# Mutations in a nanobody directed at a DUF2835 family protein

The nanobody covered a largely helical surface of its target, a DUF2835 family protein from Gammaproteobacteria. A tyrosine and two arginines lay on the helices, bordered by loops and a hydrophobic patch leading into a strand.

Target: MSNPGPAVSSIDVRLSIPAQEYLRLYQSGVANVSAVAVDGRRVQFPSRALRPFVTHQGVVGMFRLYLDEDNRLVNLVRV

Starting nanobody: QVQLVETGGGLVQAGGSLRLSCAASGNISSILDMGWFRQAPGKQRELVAAIVNERYALYADSVKGRFTISRDNTKGSVYLQMNSLKPEDTAVYYCAAGLRRSIGSEYDYWGRGTQVTVSS

Predicted complex (target, then binder):
């Protein structure tokens, strides 16, 4: 895909995805993670964006999603 | 830039074994995950096995218990040991690599593929 535009907003989500569940999402190739953000909004984003944070415990922590004007994910970091 | 080169394909009888190798060169420190895909004639390319976040192995259901993926992170190499091969495993096998910085669902670099043919 082309390079997304600059981030204009962010949303924080707390995740606790078991390792086997994350790997099944990864296997599907196009699976999105659905989560409820800290502010109550429902968000969806590509499961493969979480690859840098996977451990034997799965994906656990607080994450900040940076979005562009079209609500496309620009960046994702652990906070 | 990353380049991927597959080796180890060939013709084998059903029940036999092959070991595929994929050598990565270039900026290999930028690679977070590597995997093997396959495509048979008239079918869509499918994930066979992958190592995610440098160490966590994943397998398609059709190959679990028969195939083993491994990776040498220092060399940027990934291997696929294929045992108990079946005619249904016949395909071109591709090595693929995903970068640390990539956010999208697609792998960033692909090899040219190696043919695996399993005769009955």
């Amino acid at each position: 895909m082309s390079n997304p535009g600059p981030a204009v907003s962010s949303i924080d989500v707390r995740l606790s995805i078991p390792a086997q569940e994350y790997l099944r999402l990864y296997q599907s190739g196009v699976a999105n993670v659905s989560a409820v953000a800290v502010d109550g909004r429902r968000v969806q984003f590509p499961s493969r964006a979480l690859r840098p944070f996977v451990t034997h415990q799965g994906v656990v922590g607080m994450f900040r999603l940076y979005l562009d004007e079209d609500n496309r994910l620009v960046n994702l970091v652990r906070v | 830039q990353v380049q991927l080169v597959e080796t180890g394909g060939g013709l084998v009888q059903a029940g036999g074994s092959l070991r595929l190798s994929c050598a990565a060169s270039g900026n290999i420190s930028s690679i977070l995950d590597m995997g093997w895909f396959r495509q048979a004639p008239g079918k869509q390319r499918e994930l066979v096995a992958a190592i995610v976040n440098e160490r966590y192995a994943l397998y398609a259901d059709s190959v679990k218990g028969r195939f083993t993926i491994s990776r040498d992170n220092t060399k940027g190499s990934v291997y696929l040991q294929m045992n108990s091969l079946k005619p249904e495993d016949t395909a071109v096998y591709y090595c693929a690599a995903g970068l640390r910085r990539s956010i999208g669902s697609e792998y960033d670099y692909w090899g040219r593929g190696t043919q695996v043919t399993v005769s009955s």

All structures and outcomes were computed from modelled complexes, and none was measured. Numbering runs sequentially along each chain, without an antibody scheme.

Initially, the binder's CDR1 met target Tyr26, Arg51 and Pro52. CDR2 spanned target Leu23, Tyr26, Gln27 and the stretch from Arg51 to His56, while CDR3 reached target Tyr26, Arg48, Arg51, Leu73 and Val74. Each mutant was built from and compared with the incumbent, the best design so far.

## G104E

G104E scored level with the starting design and was not kept. CDR3 Gly104 had grazed target Arg48, and glutamate found no steady partner. The binder gained contacts with target Gln27 and Ala49 but lost some packing against Tyr26 and Arg48.

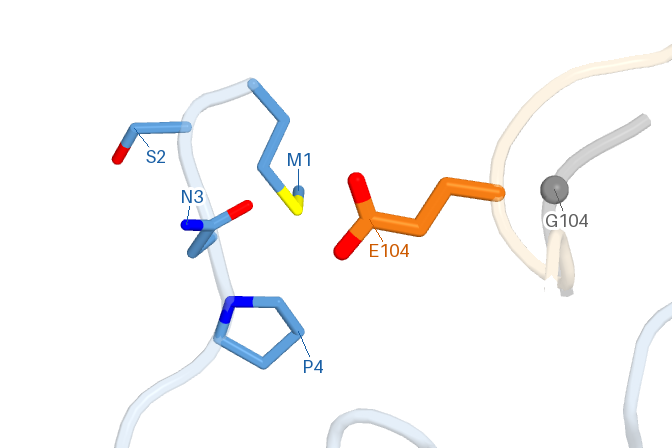
G104E with target Met1 to Pro4, showing the old residue in gray, the new in orange and the target in blue. Only one of the repeated predictions is pictured each time, with dashes for its possible hydrogen bonds; the text goes by what most predictions agree on, which may be fewer bonds.

## L32S, Y56R, R100N and I103F

These four mutations were predicted to diminish binding sharply. Binder Leu32 had rested against target Arg51 and Pro52, binder Tyr56 against target Val54 to His56, and binder Ile103 against target Leu73 and Val74. Binder Arg100 had only brushed target Pro52. The mutant could not be placed reliably, and no single mutation could be blamed.

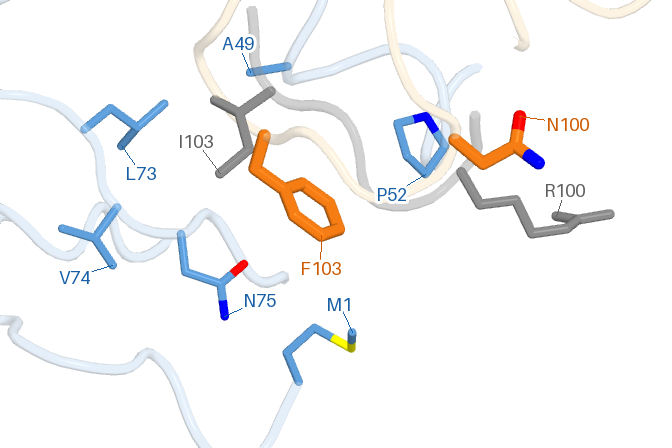
I103F and R100N with target Ala49, Pro52, Leu73 and Val74.

## I103E

I103E scored below the incumbent, and its placement was uncertain. The CDR3 isoleucine had covered target Leu73 and Val74, a nonpolar patch that probably could not compensate a carboxylate for losing its water.

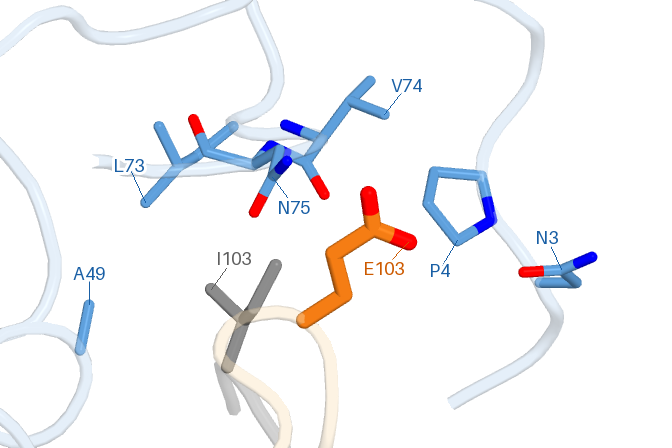
I103E, overlaid on the earlier pose, with target Ala49, Leu73 and Val74.

## D33Y, N53L, I103H and Y107Q

The modelled interaction got much weaker with this combination, and no dependable pose emerged. Binder Asp33 had formed a salt bridge with target Arg51 and, like binder Tyr107, a hydrogen bond to target Tyr26. Binder Asn53 had bonded to the backbone of target Val54. All three changed along with the binder's hydrophobic Ile103, so the effects were inseparable.

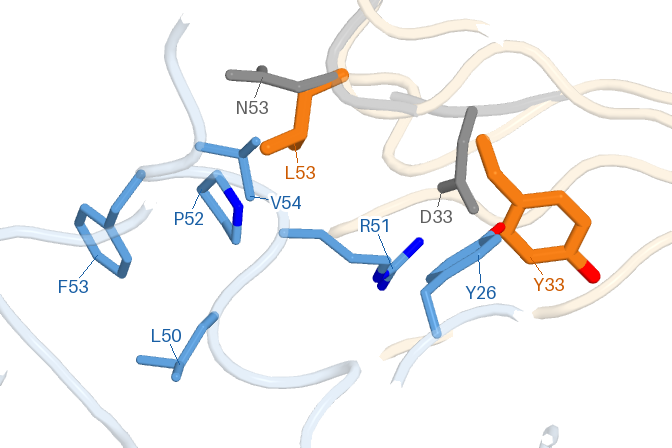
N53L and D33Y, overlaid on the earlier pose, with target Tyr26, Arg51 and Val54.

## D33W

D33W was predicted to destabilize the complex. The geometry was unresolved, but a bulky, neutral indole in CDR1 could not reproduce the aspartate's salt bridge to target Arg51.

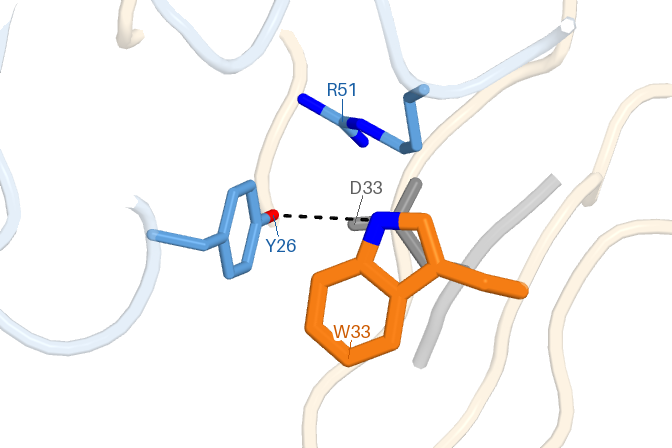
D33W with target Tyr26 and Arg51.

## D33I

D33I was expected to reduce affinity greatly, again without a reliable pose. Isoleucine offered neither a charge for target Arg51 nor a side-chain hydrogen bond for target Tyr26. Since both replacements fared poorly, lost polar bonding was a likelier cause than bulk alone.

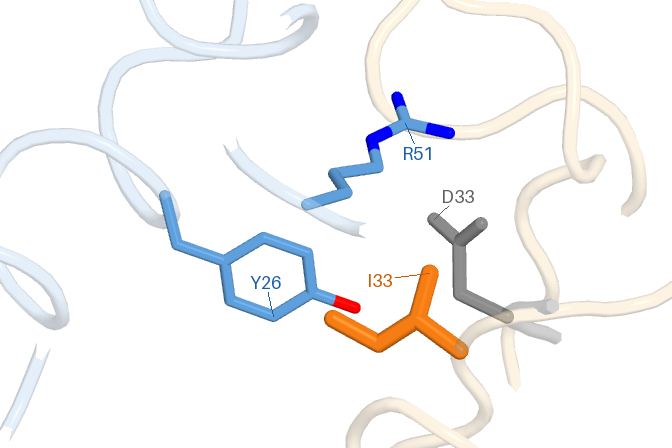
D33I with target Tyr26 and Arg51.

## I103L

I103L was predicted to boost binding and became the incumbent. Leucine kept the contacts with target Leu73 and Val74 and added Ala49. Target Arg48 gained a salt bridge to binder Asp33 and hydrogen bonds to the backbone of binder Gly104 and Glu106. Branching farther from the backbone may have let CDR3 settle more snugly.

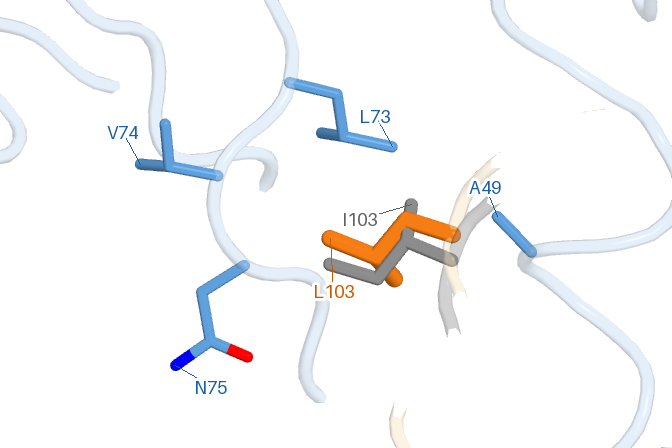
I103L with target Ala49, Leu73 and Val74.

## D33N, Y56H, Y59K and G104R

This mutant scored far below the incumbent and had no trustworthy pose. Binder Asp33 lost the charge that had paired with target Arg48 and Arg51, while G104R put a positive residue where the backbone had bonded to target Arg48. Electrostatics offered a plausible explanation, although binder Tyr56, on target Val54 to His56, and the binder's peripheral Tyr59 also changed.

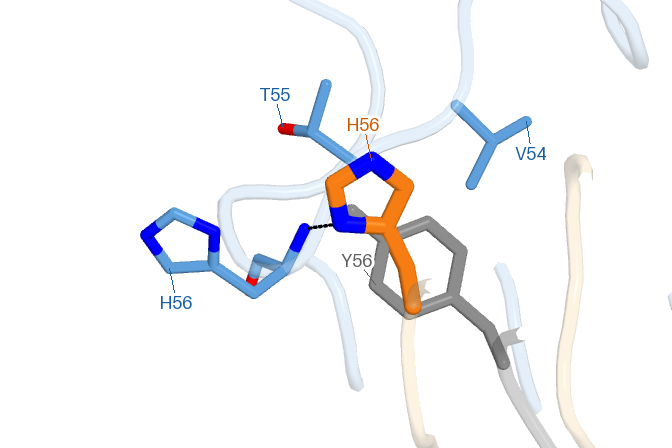
Y56H with target Val54, Thr55 and His56.

## A50W, G98N, R100H and L103P

Together, these mutations were predicted to destabilize the complex severely. With no reliable pose, the causes were conjectural. Tryptophan may have crowded target Tyr26, which binder Ala50 had touched, and proline may have distorted CDR3 at the hydrophobic patch. Binder Gly98 and Arg100 had made only glancing contacts.

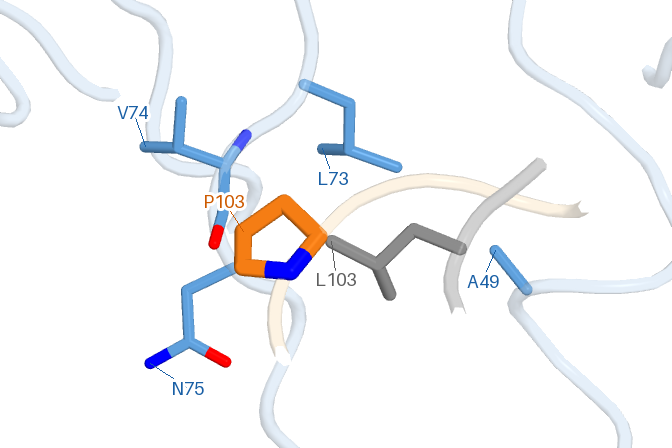
L103P, overlaid on the earlier pose, with target Ala49, Leu73 and Val74.

## S105G

S105G left predicted binding essentially unchanged and was not adopted. Both residues bonded to target Arg48 through the CDR3 backbone, so the serine side chain appeared dispensable.

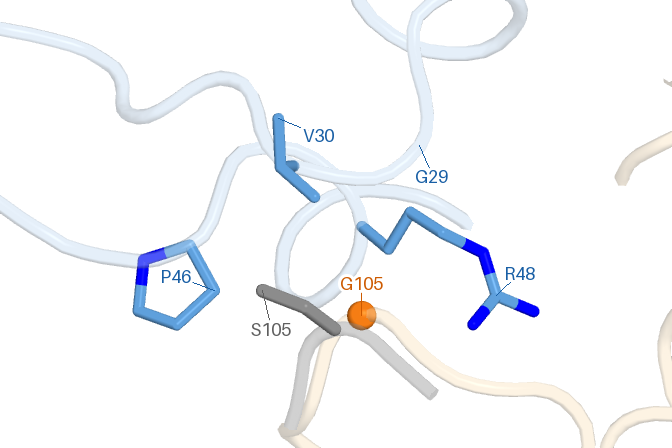
S105G with target Val30, Pro46 and Arg48.

## G104E on the I103L background

This time G104E made the modelled interaction weaker. The glycine backbone had bonded to target Arg48, which glutamate merely grazed. Binder Asp33 lost its salt bridge to that arginine, and some packing on target Tyr26 and Arg51 disappeared. The mutation may have cost more here because it disturbed bonds gained with I103L.

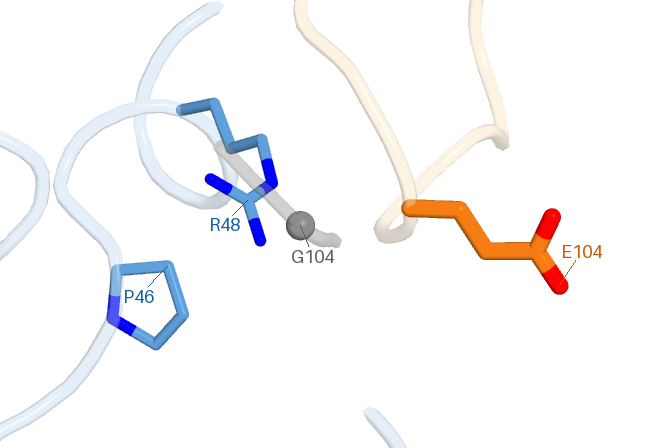
G104E with target Pro46 and Arg48.

## R100K, G104E, S105G and Y107H

This CDR3 mutant scored far above the incumbent and replaced it. Binder Glu104 now lay against target Pro46, and binder Leu103 formed a backbone-to-backbone hydrogen bond with target Ala49. Binder Gly105 kept the backbone bond to target Arg48, while binder Lys100 stayed marginal. Binder His107 preserved the hydrogen bond and packing with target Tyr26 but no longer rested on Arg48.

Neither G104E nor S105G had helped alone. Glycine might have given the loop the flexibility to accommodate its new neighbour, but no mutant isolated the source of the gain.

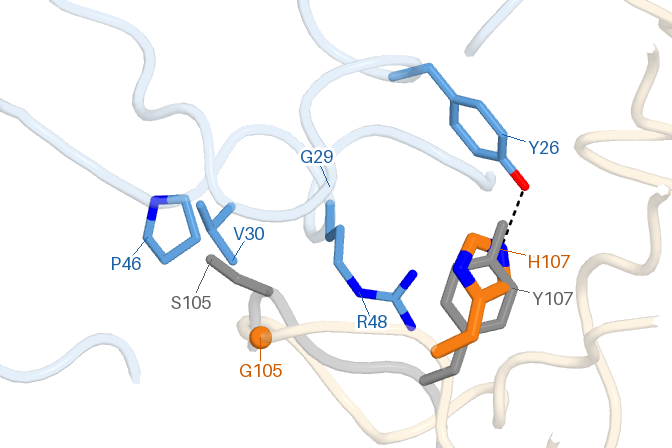
S105G and Y107H with target Tyr26, Pro46 and Arg48.

## N53S, L99A, K100R and S102L

These mutations were expected to reduce affinity. Binder Asn53 had bonded to the target backbone at Arg51 and Val54, and serine kept only the latter bond. Binder Ala99 added a backbone bond to target Arg48, and binder Arg100 remained peripheral. Binder Leu102 traded a backbone bond to target Arg51 for packing on Ala49, Leu73 and Asn75. Binder Leu103 lost its bond to target Ala49, so the new contacts perhaps failed to repay those disrupted.

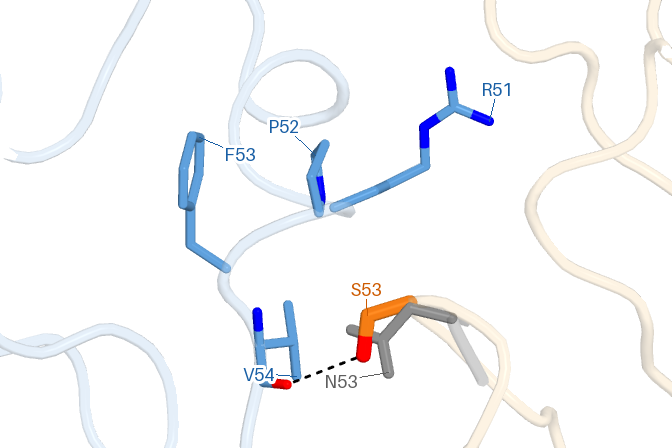
N53S with target Arg51 to Val54.

## Y56T

Y56T was predicted to stabilize the complex and was carried forward. Threonine retained CDR2's packing on target Val54 to His56 and added a hydrogen bond to the Val54 backbone, plausibly because its short side chain placed the hydroxyl suitably. The binder's framework gained contacts with target Leu23 and Gln27. In exchange, binder Leu58 lost packing on target Tyr22 and Tyr26, and binder His107 lost a hydrogen bond to the latter.

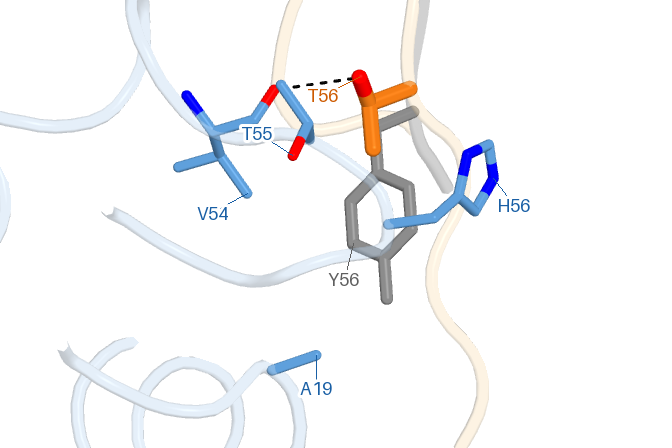
Y56T with target Ala19 and Val54 to His56.

## G98D

G98D was predicted to diminish binding markedly. CDR3 Gly98 had scarcely met the target, whereas aspartate formed a salt bridge with target Arg48 and a hydrogen bond with target Tyr26. Binder Leu47 and Ala50 lost their packing on that tyrosine, as did binder Leu32 on target Pro52. These mixed changes did not explain so large a decline.

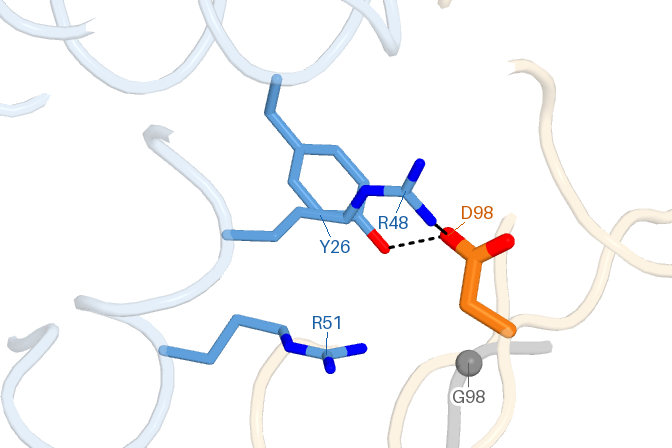
G98D with target Tyr26, Arg48 and Arg51.

## E106D

E106D scored on a par with the incumbent, which was retained. The shorter CDR3 residue kept its backbone bond to target Arg48 but lost contact with target Val30, apparently at little cost.

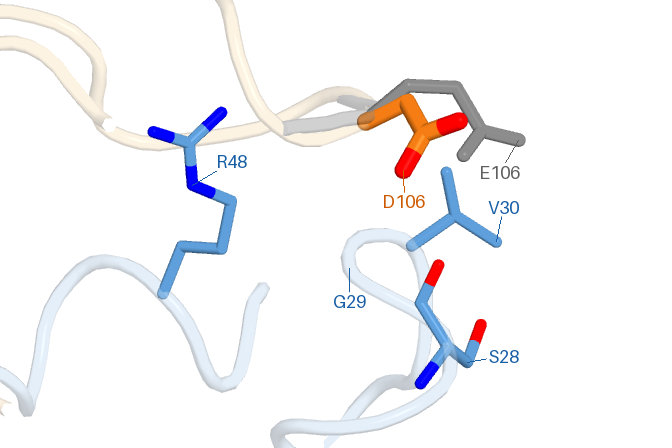
E106D with target Val30 and Arg48.

## K100D

With K100D, the modelled interaction got far weaker. Both residues only skimmed target Arg51, but binder Asn53 exchanged its bonds to the target backbone at Arg51 and Val54 for a bond at Pro52. Binder Leu103 also lost its bond to target Ala49. The charge reversal in CDR3 thus seemed to act indirectly.

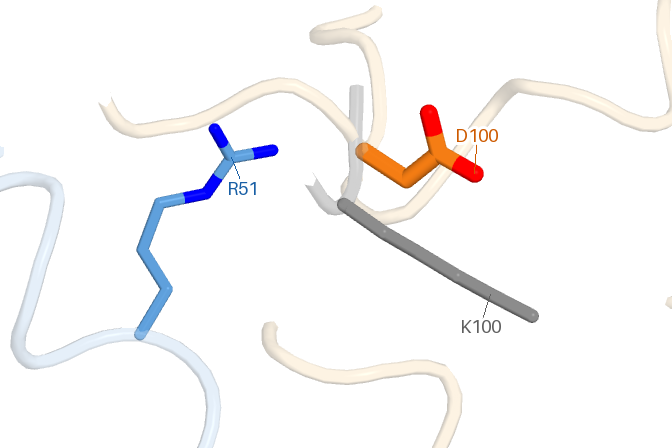
K100D with target Arg51.

## T56F

T56F scored below the incumbent. Phenylalanine still covered target Val54 to His56 but lacked the hydroxyl that had bonded to the Val54 backbone. The other contact shifts seen with Y56T were reversed, suggesting that a small polar residue suited this position better than an aromatic ring.

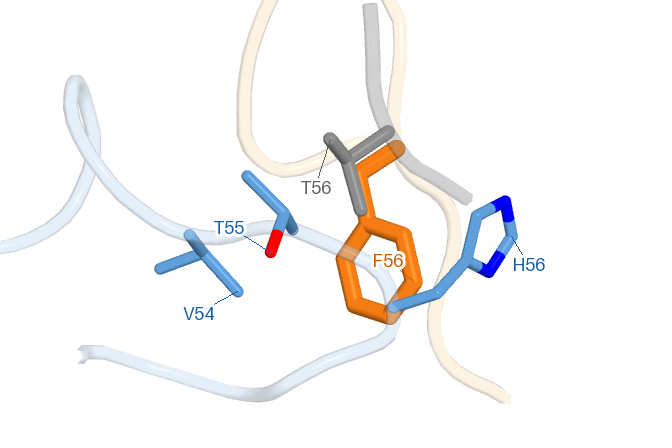
T56F with target Val54, Thr55 and His56.

## Y56T, R100K, I103L, G104E, S105G and Y107H combined

The best design overall carried these six mutations. It scored far above the starting nanobody, and its interface was modelled with confidence.

Final nanobody: QVQLVETGGGLVQAGGSLRLSCAASGNISSILDMGWFRQAPGKQRELVAAIVNERTALYADSVKGRFTISRDNTKGSVYLQMNSLKPEDTAVYYCAAGLKRSLEGEHDYWGRGTQVTVSS

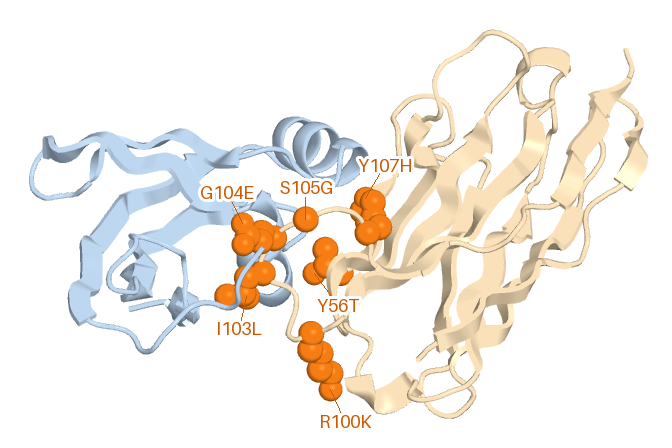
The final complex, with the target pale blue, the binder pale orange and the mutated side chains as orange spheres.

The predictions favored aspartate at binder position 33 to engage target Tyr26 and Arg51, and leucine at binder position 103 to cover target Ala49, Leu73 and Val74. In CDR2 they favored Thr56, which joined Asn53 in bonding to the target backbone. CDR3 held the target's arginines largely through its own backbone. It tolerated serine or glycine at 105 and either acidic residue at 106, while Glu104 was favored only in the combination with Lys100, Gly105 and His107.

The predictions argued against hydrophobic replacements at binder position 33, aromatic rings at 56, and acidic residues at 98, 100 or 103. Despite the target's arginines, simply adding negative charge to the binder was not expected to enhance affinity.